Interviewer: A proline sits within a helix on the greasy face of our target, a polyketide cyclase from Branchiibius. How does a minibinder meet it?

The target sequence: MRRQVAVRGDAPLEVAWHRYVDLDAWPDWSPQIRGVLCDQRTLAPGLRGTVQGLLGVGVPFEVLSVDTAARQWVWRASLLGSAVEMTHLLRTDGDQTVATLIAEGPAIVVLPYLPLATVALGRLTRA

The starting binder: MSIDEKFLKILEDSGNSKLAEAFEKLYKNADDDDDDDVTAEISMSDEEIDELEDAVFEFFDELQ

In silico complex, binder last:
Amino acid sequence: MRRQVAVRGDAPLEVAWHRYVDLDAWPDWSPQIRGVLCDQRTLAPGLRGTVQGLLGVGVPFEVLSVDTAARQWVWRASLLGSAVEMTHLLRTDGDQTVATLIAEGPAIVVLPYLPLATVALGRLTRA
Amino acid sequence: MSIDEKFLKILEDSGNSKLAEAFEKLYKNADDDDDDDVTAEISMSDEEIDELEDAVFEFFDELQ
């Protein structure tokens, strides 16, 4: 299953991009994330770690690519024994930033993820 | 009731009809036959973000 959601907000693109790049910022815009267990704190290709979710749930992840010029990055997370691959893009549209997520994986993972991701993208792009 | 239908009901019952319509589109044809070009574009005020967050946490609480 593949689904795409785009969320508009008033944050400058550079601010939203930095929120992606700084793993210490992830709990600030993703309310389901309490922290990130990782040896590095800056988003980079090949980076592996664990997202510390609510109720002590750990979600292993791997960053597959980071393209700063294109404002795009791709990562994979493992949930319920299944992988979901997520592509993030940022673009400007007038005075707004549009954050797009493309989620690909089993429907049992993708469908419940979409609402959560939509909240996170709203907060990511909020001024 | 399926997992996706539960979330749509939470949005509708809380009066979030704009968000319910967007997610209904995303969830329509969630059967495994057509995964292409299903896109929603959403603009939310700060208040709407907080309301969606509340609905999402209610949804995940019901999954347990």
């Amino acid at each position: 299953m593949r689904r795409q959601v785009a969320v508009r907000g008033d944050a400058p693109l550079e601010v939203a991009w930095h929120r992606y790049v700084d793993l210490d910022a992830w709990p600030d815009w993703s309310p389901q994330i309490r922290g990130v267990l990782c040896d590095q704190r800056t988003l980079a290709p090949g980076l592996r770690g664990t997202v510390q979710g609510l109720l002590g749930v750990g979600v292993p992840f791997e960053v597959l690519s980071v393209d700063t010029a294109a404002r795009q990055w791709v990562w994979r997370a493992s949930l319920l024994g299944s992988a979901v691959e997520m592509t993030h893009l940022l673009r400007t549209d007038g005075d707004q930033t549009v954050a797009t997520l493309i989620a690909e994986g089993p429907a049992i993972v993708v469908l419940p993820y979409l609402p959560l991701a939509t909240v996170a993208l709203g907060r990511l792009t909020r001024a | 009731m399926s997992i996706d239908e539960k979330f749509l009901k939470i949005l509708e019952d809380s009066g979030n009809s704009k968000l319910a319509e967007a997610f209904e589109k995303l969830y329509k044809n969630a059967d495994d036959d057509d995964d292409d070009d299903v896109t929603a574009e959403i603009s939310m005020s700060d208040e709407e973000i907080d309301e969606l967050e509340d609905a999402v946490f209610e949804f995940f609480d019901e999954l347990q």

Designer: That is the target's Pro115, and the binder's Phe7, Phe23 and Val56 gather around it. The binder's helices cover this face, while its strand pairs with the target's strand from Gln4 to Arg8. Every structure and outcome here is a computer prediction, not a measurement.

Interviewer: Each round mutates the incumbent, the best binder so far. What comes of E41R+I49L?

Designer: Predicted affinity is about level, so the starting design stays. In the strand, Arg41 gives up the salt bridge to the target's Arg8. In the third helix, Leu49 keeps the target's Gly122 and Arg123 and adds Val119.

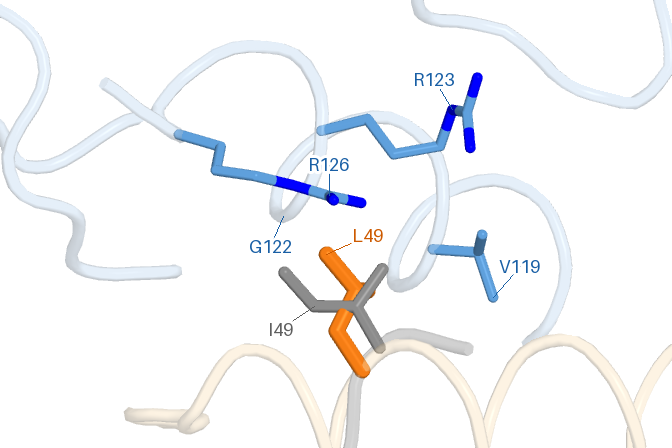
I49L beside the target's Val119, Gly122, Arg123 and Arg126, with the old side chain gray, the new one orange and target residues blue. The close-ups each come from a single predicted structure, whose polar contacts are dashed; the text goes by what most predictions agree on, which may be fewer bonds.

Interviewer: And L19I+A40V?

Designer: The pair is predicted to be tolerated, without displacing the incumbent. Position 19, in the second helix, has no lasting target contact either way. Val40 keeps the backbone hydrogen bonds to the target's Gln4 and Ala6, which need no particular side chain.

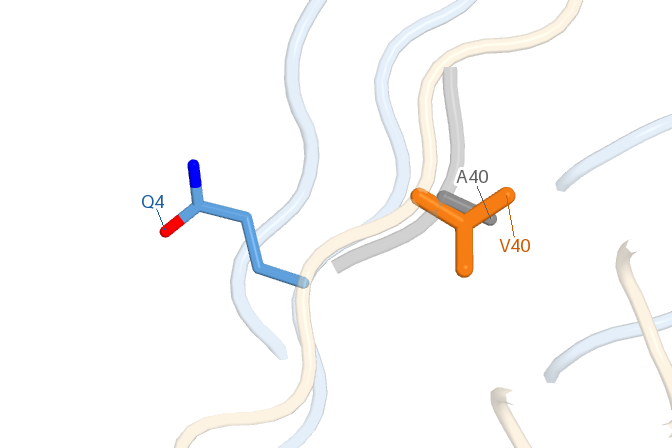
A40V with the target's Gln4.

Interviewer: What about D36E+A40V+V56T?

Designer: The calculation favors it, making it the incumbent. Thr56, shaped much like valine, still rests on the target's Pro115 and Leu116. Glu36 has no stable contact, and Val40 pairs only with the target's Ala6. Elsewhere, the binder's Leu26 and Tyr27 gain the target's Val5 and Leu114. That packing may help, but no single mutation can claim it.

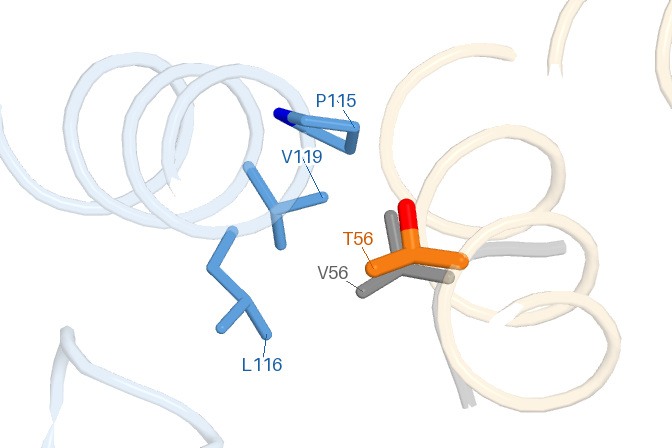
V56T with the target's Pro115, Leu116 and Val119.

Interviewer: How does I3F+N29G+T39S fare?

Designer: Predicted affinity is lower, so it is dropped. In the first helix, Ile3 lies against the target's Ile108, Leu111 and Pro112, whereas the rigid phenylalanine ring reaches only Pro112. Gly29 loses a backbone hydrogen bond to the target's Arg3, while Ser39 keeps threonine's hold on its Gln4. Either loss could contribute.

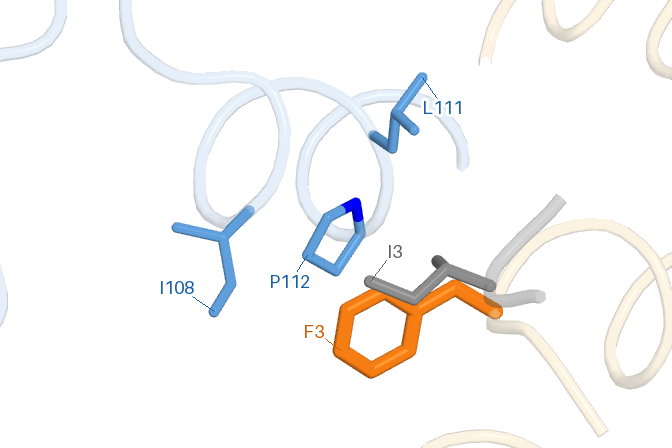
I3F with the target's Ile108, Leu111 and Pro112.

Interviewer: What happens with T39Y+E53L?

Designer: The calculation is about indifferent, and the incumbent stands. Tyr39 trades a hydrogen bond to the target's Gln4 for packing along Gln4 and Ala6. In the third helix, Leu53 still covers the target's Pro31 and Val119 but cannot form a salt bridge with Arg123, hinting that this bridge is dispensable.

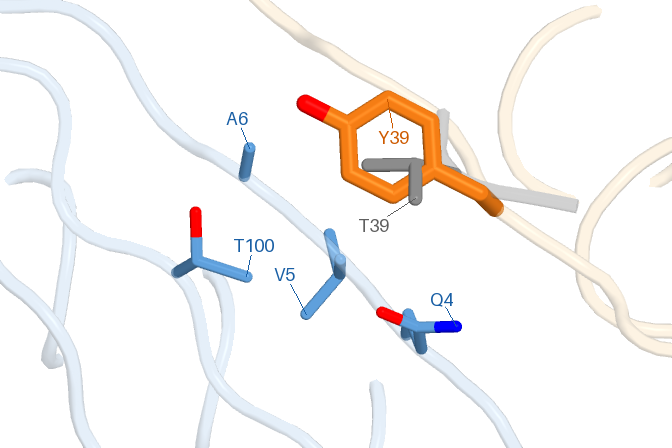
T39Y with the target's Gln4, Val5, Ala6 and Thr100.

Interviewer: And D4Q+V38Q+T39S?

Designer: That is predicted to strengthen binding, and it carries forward. The binder's new Gln4 reaches the target's Leu111. Gln38 lies along the target's Arg3 and pairs backbones with the target's Gln4, which Ser39 still touches, though without its hydrogen bond. The binder's acidic loop also engages the target's Arg2 and Arg3, so a better seated strand end is one plausible reason.

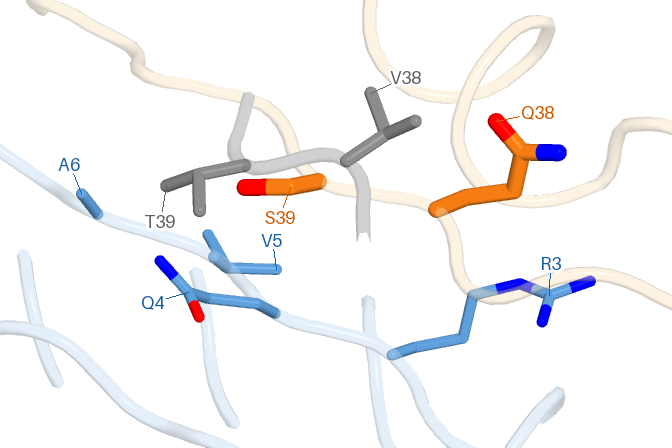
T39S and V38Q with the target's Arg3, Gln4, Val5 and Ala6.

Interviewer: Where does D34S+Q38I+F59T land?

Designer: It is far inferior by the score and is discarded. Position 34 stays clear of the target, and Ile38 preserves the strand contacts. In the third helix, though, little Thr59 cannot reach the target's Pro112 as phenylalanine does, and the binder's Tyr27 loses its hydrogen bond to the target's Leu111. I suspect that patch loosens.

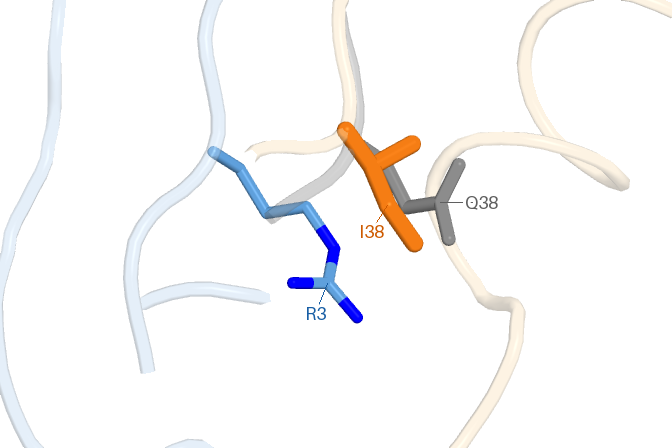
Q38I with the target's Arg3.

Interviewer: What of L26F+Y27F+K28I, around the end of the second helix?

Designer: The calculation strongly disfavors it, so the incumbent stays. Phe26 actually touches more of the target, adding Gln4 and Leu114. But Phe27 lacks the hydroxyl that bonds to the backbone of the target's Leu111, and Ile28 loses a backbone bond to its Arg3. Extra packing does not seem to repay those losses.

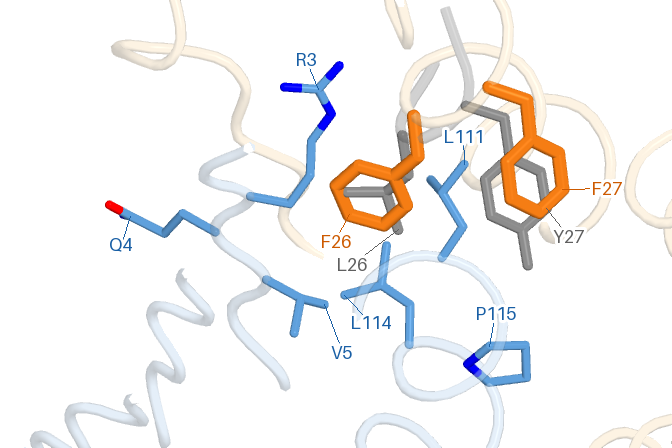
L26F and Y27F with the target's Arg3, Gln4, Val5, Leu111, Leu114 and Pro115.

Interviewer: And D37V+L52R+F57K?

Designer: It is predicted to be severely damaging and is dropped. No reliable bound arrangement emerges, so I can only reason from the old contacts. Asp37 forms a salt bridge with the target's Arg2, Leu52 covers its Thr118 and Val119, and Phe57 its Pro31 and Leu54. Positive charges probably suit those greasy surfaces poorly, especially on an arginine-rich target.

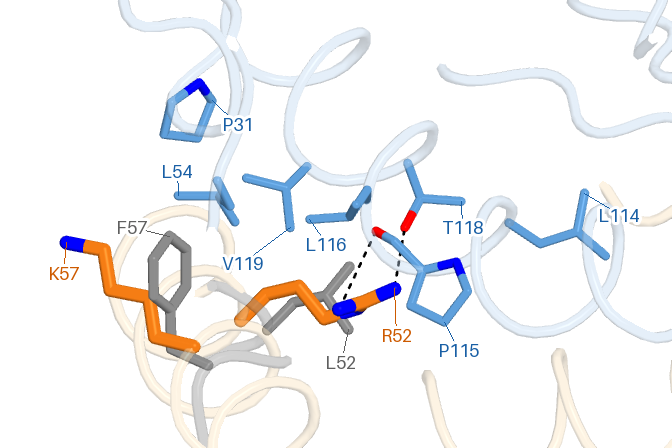
L52R and F57K with the target's Pro31, Leu54, Leu114, Pro115, Leu116, Thr118 and Val119.

Interviewer: How about S39A+L52V?

Designer: Predicted affinity is much lower, and neither is kept. Ala39 still touches the target's Gln4. Val52 keeps the target's Val119 but falls short of Thr118, and the binder's Phe59 leaves the target's Pro112. Leucine's length may matter for seating the third helix.

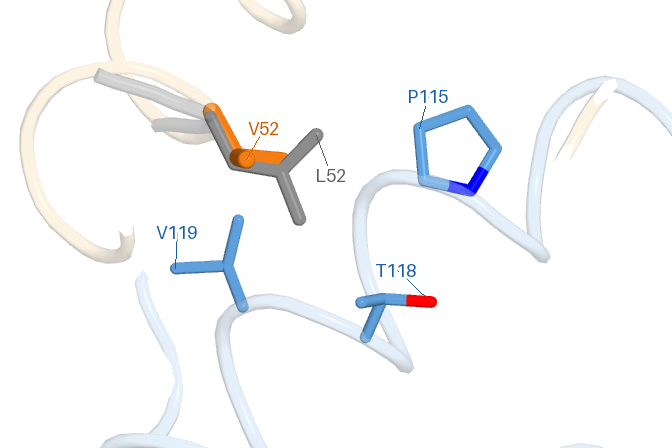
L52V with the target's Pro115, Thr118 and Val119.

Interviewer: What does Y27F+E53K do?

Designer: It is predicted to weaken binding, leaving the incumbent in place. Phe27 again forfeits the hydrogen bond to the target's Leu111. Lys53 retains its packing but brings a positive charge near the target's Arg123, and the binder's Asp50 loses its salt bridge to the target's Arg126. Either mutation could be responsible.

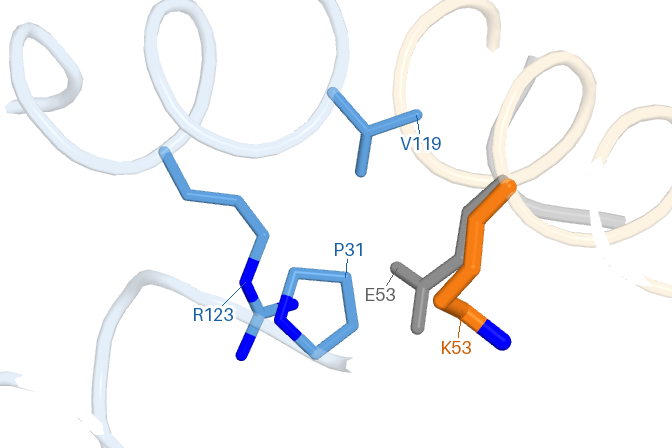
E53K with the target's Pro31, Val119 and Arg123.

Interviewer: And F7R+Q38W?

Designer: This pair is heavily disfavored by the calculation and set aside. Trp38 maintains glutamine's contacts. Arg7, in the first helix, abandons the target's Pro115, and the binder's Phe23 slips off the target's Leu114 and Thr118. Disturbing that aromatic cluster looks the likelier cause.

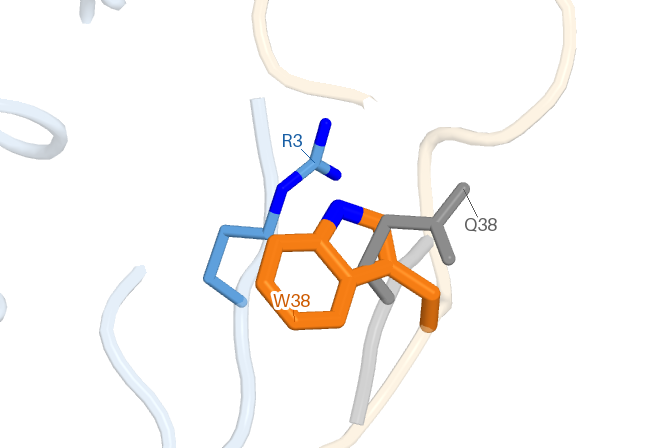
Q38W with the target's Arg3.

Interviewer: What follows from D35N+M44A+L52Q?

Designer: Predicted affinity falls sharply, so the incumbent remains. Neutral Asn35 loses the salt bridge to the target's Arg3. Ala44, in the loop after the strand, is too short for the target's Val7 and Thr118. Gln52 gains a hydrogen bond to the backbone of the target's Pro115 but also leaves Thr118, whose lost cover may be costly.

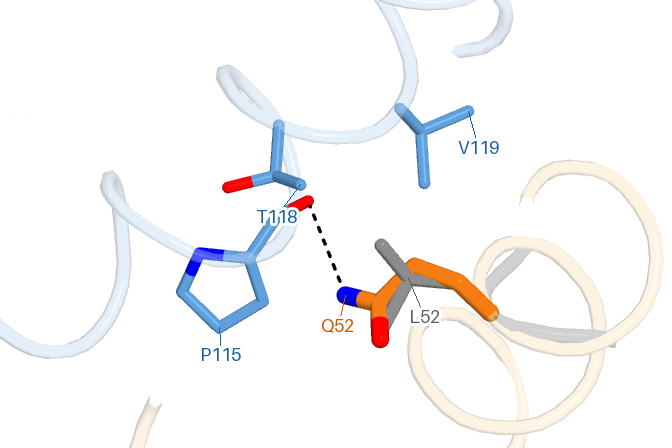
L52Q with the target's Pro115, Thr118 and Val119.

Interviewer: What about F23K+I42V?

Designer: By the score it is far inferior, and it goes no further. No trustworthy complex is predicted. In the incumbent, Phe23 spans the target's Leu114, Pro115 and Thr118, while Ile42 pairs backbones with its Ala6 and Arg8. Valine could make those bonds too, so I suspect the charged lysine more.

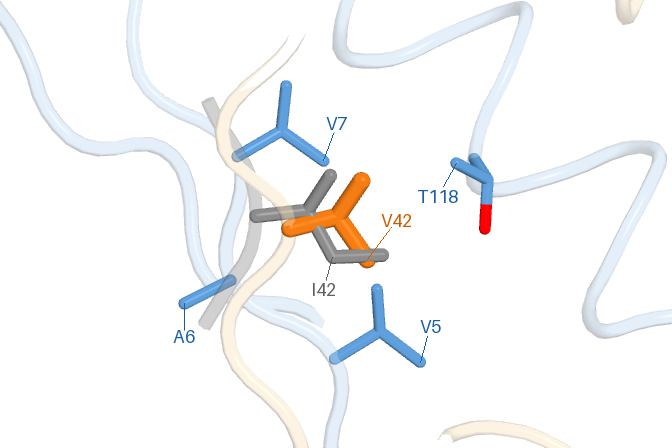
I42V with the target's Val5, Ala6, Val7 and Thr118.

Interviewer: And N29G+E53Q?

Designer: The pair is predicted to be advantageous and becomes the incumbent. Position 29 now only grazes the target's Arg3, so glycine sacrifices little. Gln53 keeps the target's Pro31 and Val119 without the Arg123 bridge. The binder's Ile3 regains the target's Pro112 and its Glu41 the target's Arg91, but other contacts fade, and the gain has no clear explanation.

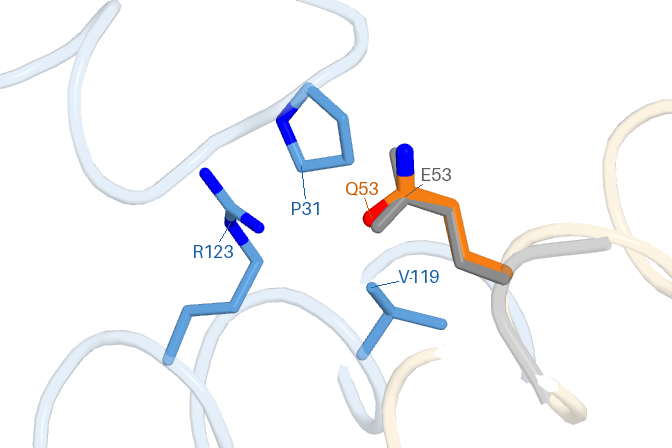
E53Q with the target's Pro31, Val119 and Arg123.

Interviewer: How does I3F+Y27F+D46S compare?

Designer: It is disfavored by the calculation and not adopted. Phe3 adds the target's Leu111, and Ser46 swaps packing on its Arg126 for a hydrogen bond. Phe27 loses both the bond to the target's Leu111 and contact with Leu114. Every design carrying Y27F fares worse, which implicates the hydroxyl, although that mutation never appears alone.

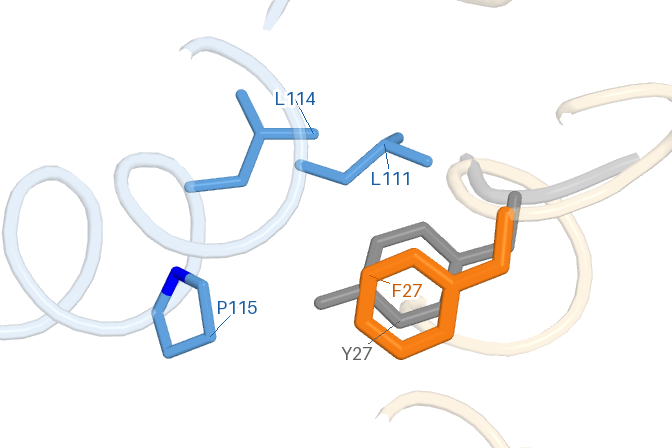
Y27F with the target's Leu111, Leu114 and Pro115.

Interviewer: Which design is best overall?

Designer: The one carrying D4Q+N29G+D36E+V38Q+T39S+A40V+E53Q+V56T. It is far superior to the start by the score, with a confidently predicted interface.

Its sequence: MSIQEKFLKILEDSGNSKLAEAFEKLYKGADDDDDEDQSVEISMSDEEIDELQDATFEFFDELQ

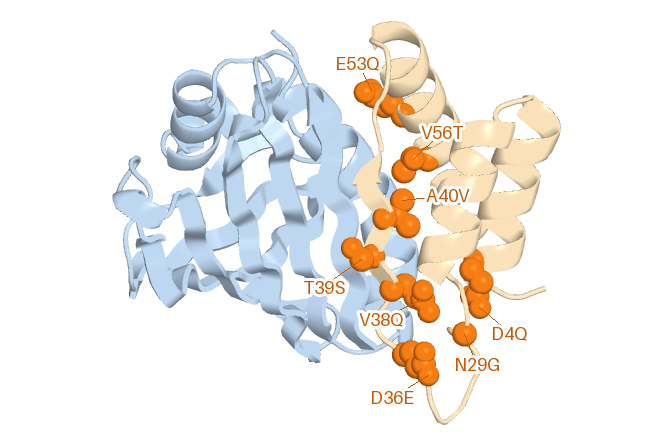
The final complex, with the target pale blue, the binder pale orange and side chains that differ from the start as orange spheres.

Interviewer: So what does this target want from a binder?

Designer: The predictions favor broad hydrophobic cover of its helical face. That means the binder's Phe7 and Phe23 around the target's Pro115, Phe59 and Phe60 on its Pro112, Phe57 on its Pro31 and Leu54, and Leu52 and Met44 on its Thr118. The binder's Tyr27 adds a hydroxyl for the backbone of the target's Leu111.

They also favor a binder strand, positions 38 to 42, paired with the target's Gln4 to Arg8, with some freedom in side chains, and an acidic loop beside the target's Arg2 and Arg3. Neutral glutamine suits binder position 53, and threonine fits at 56.

Since the mutations come in groups, the cautions are inferences: avoid shrinking the hydrophobic anchors, replacing them with polar or positive residues, or removing the hydroxyl of the binder's Tyr27.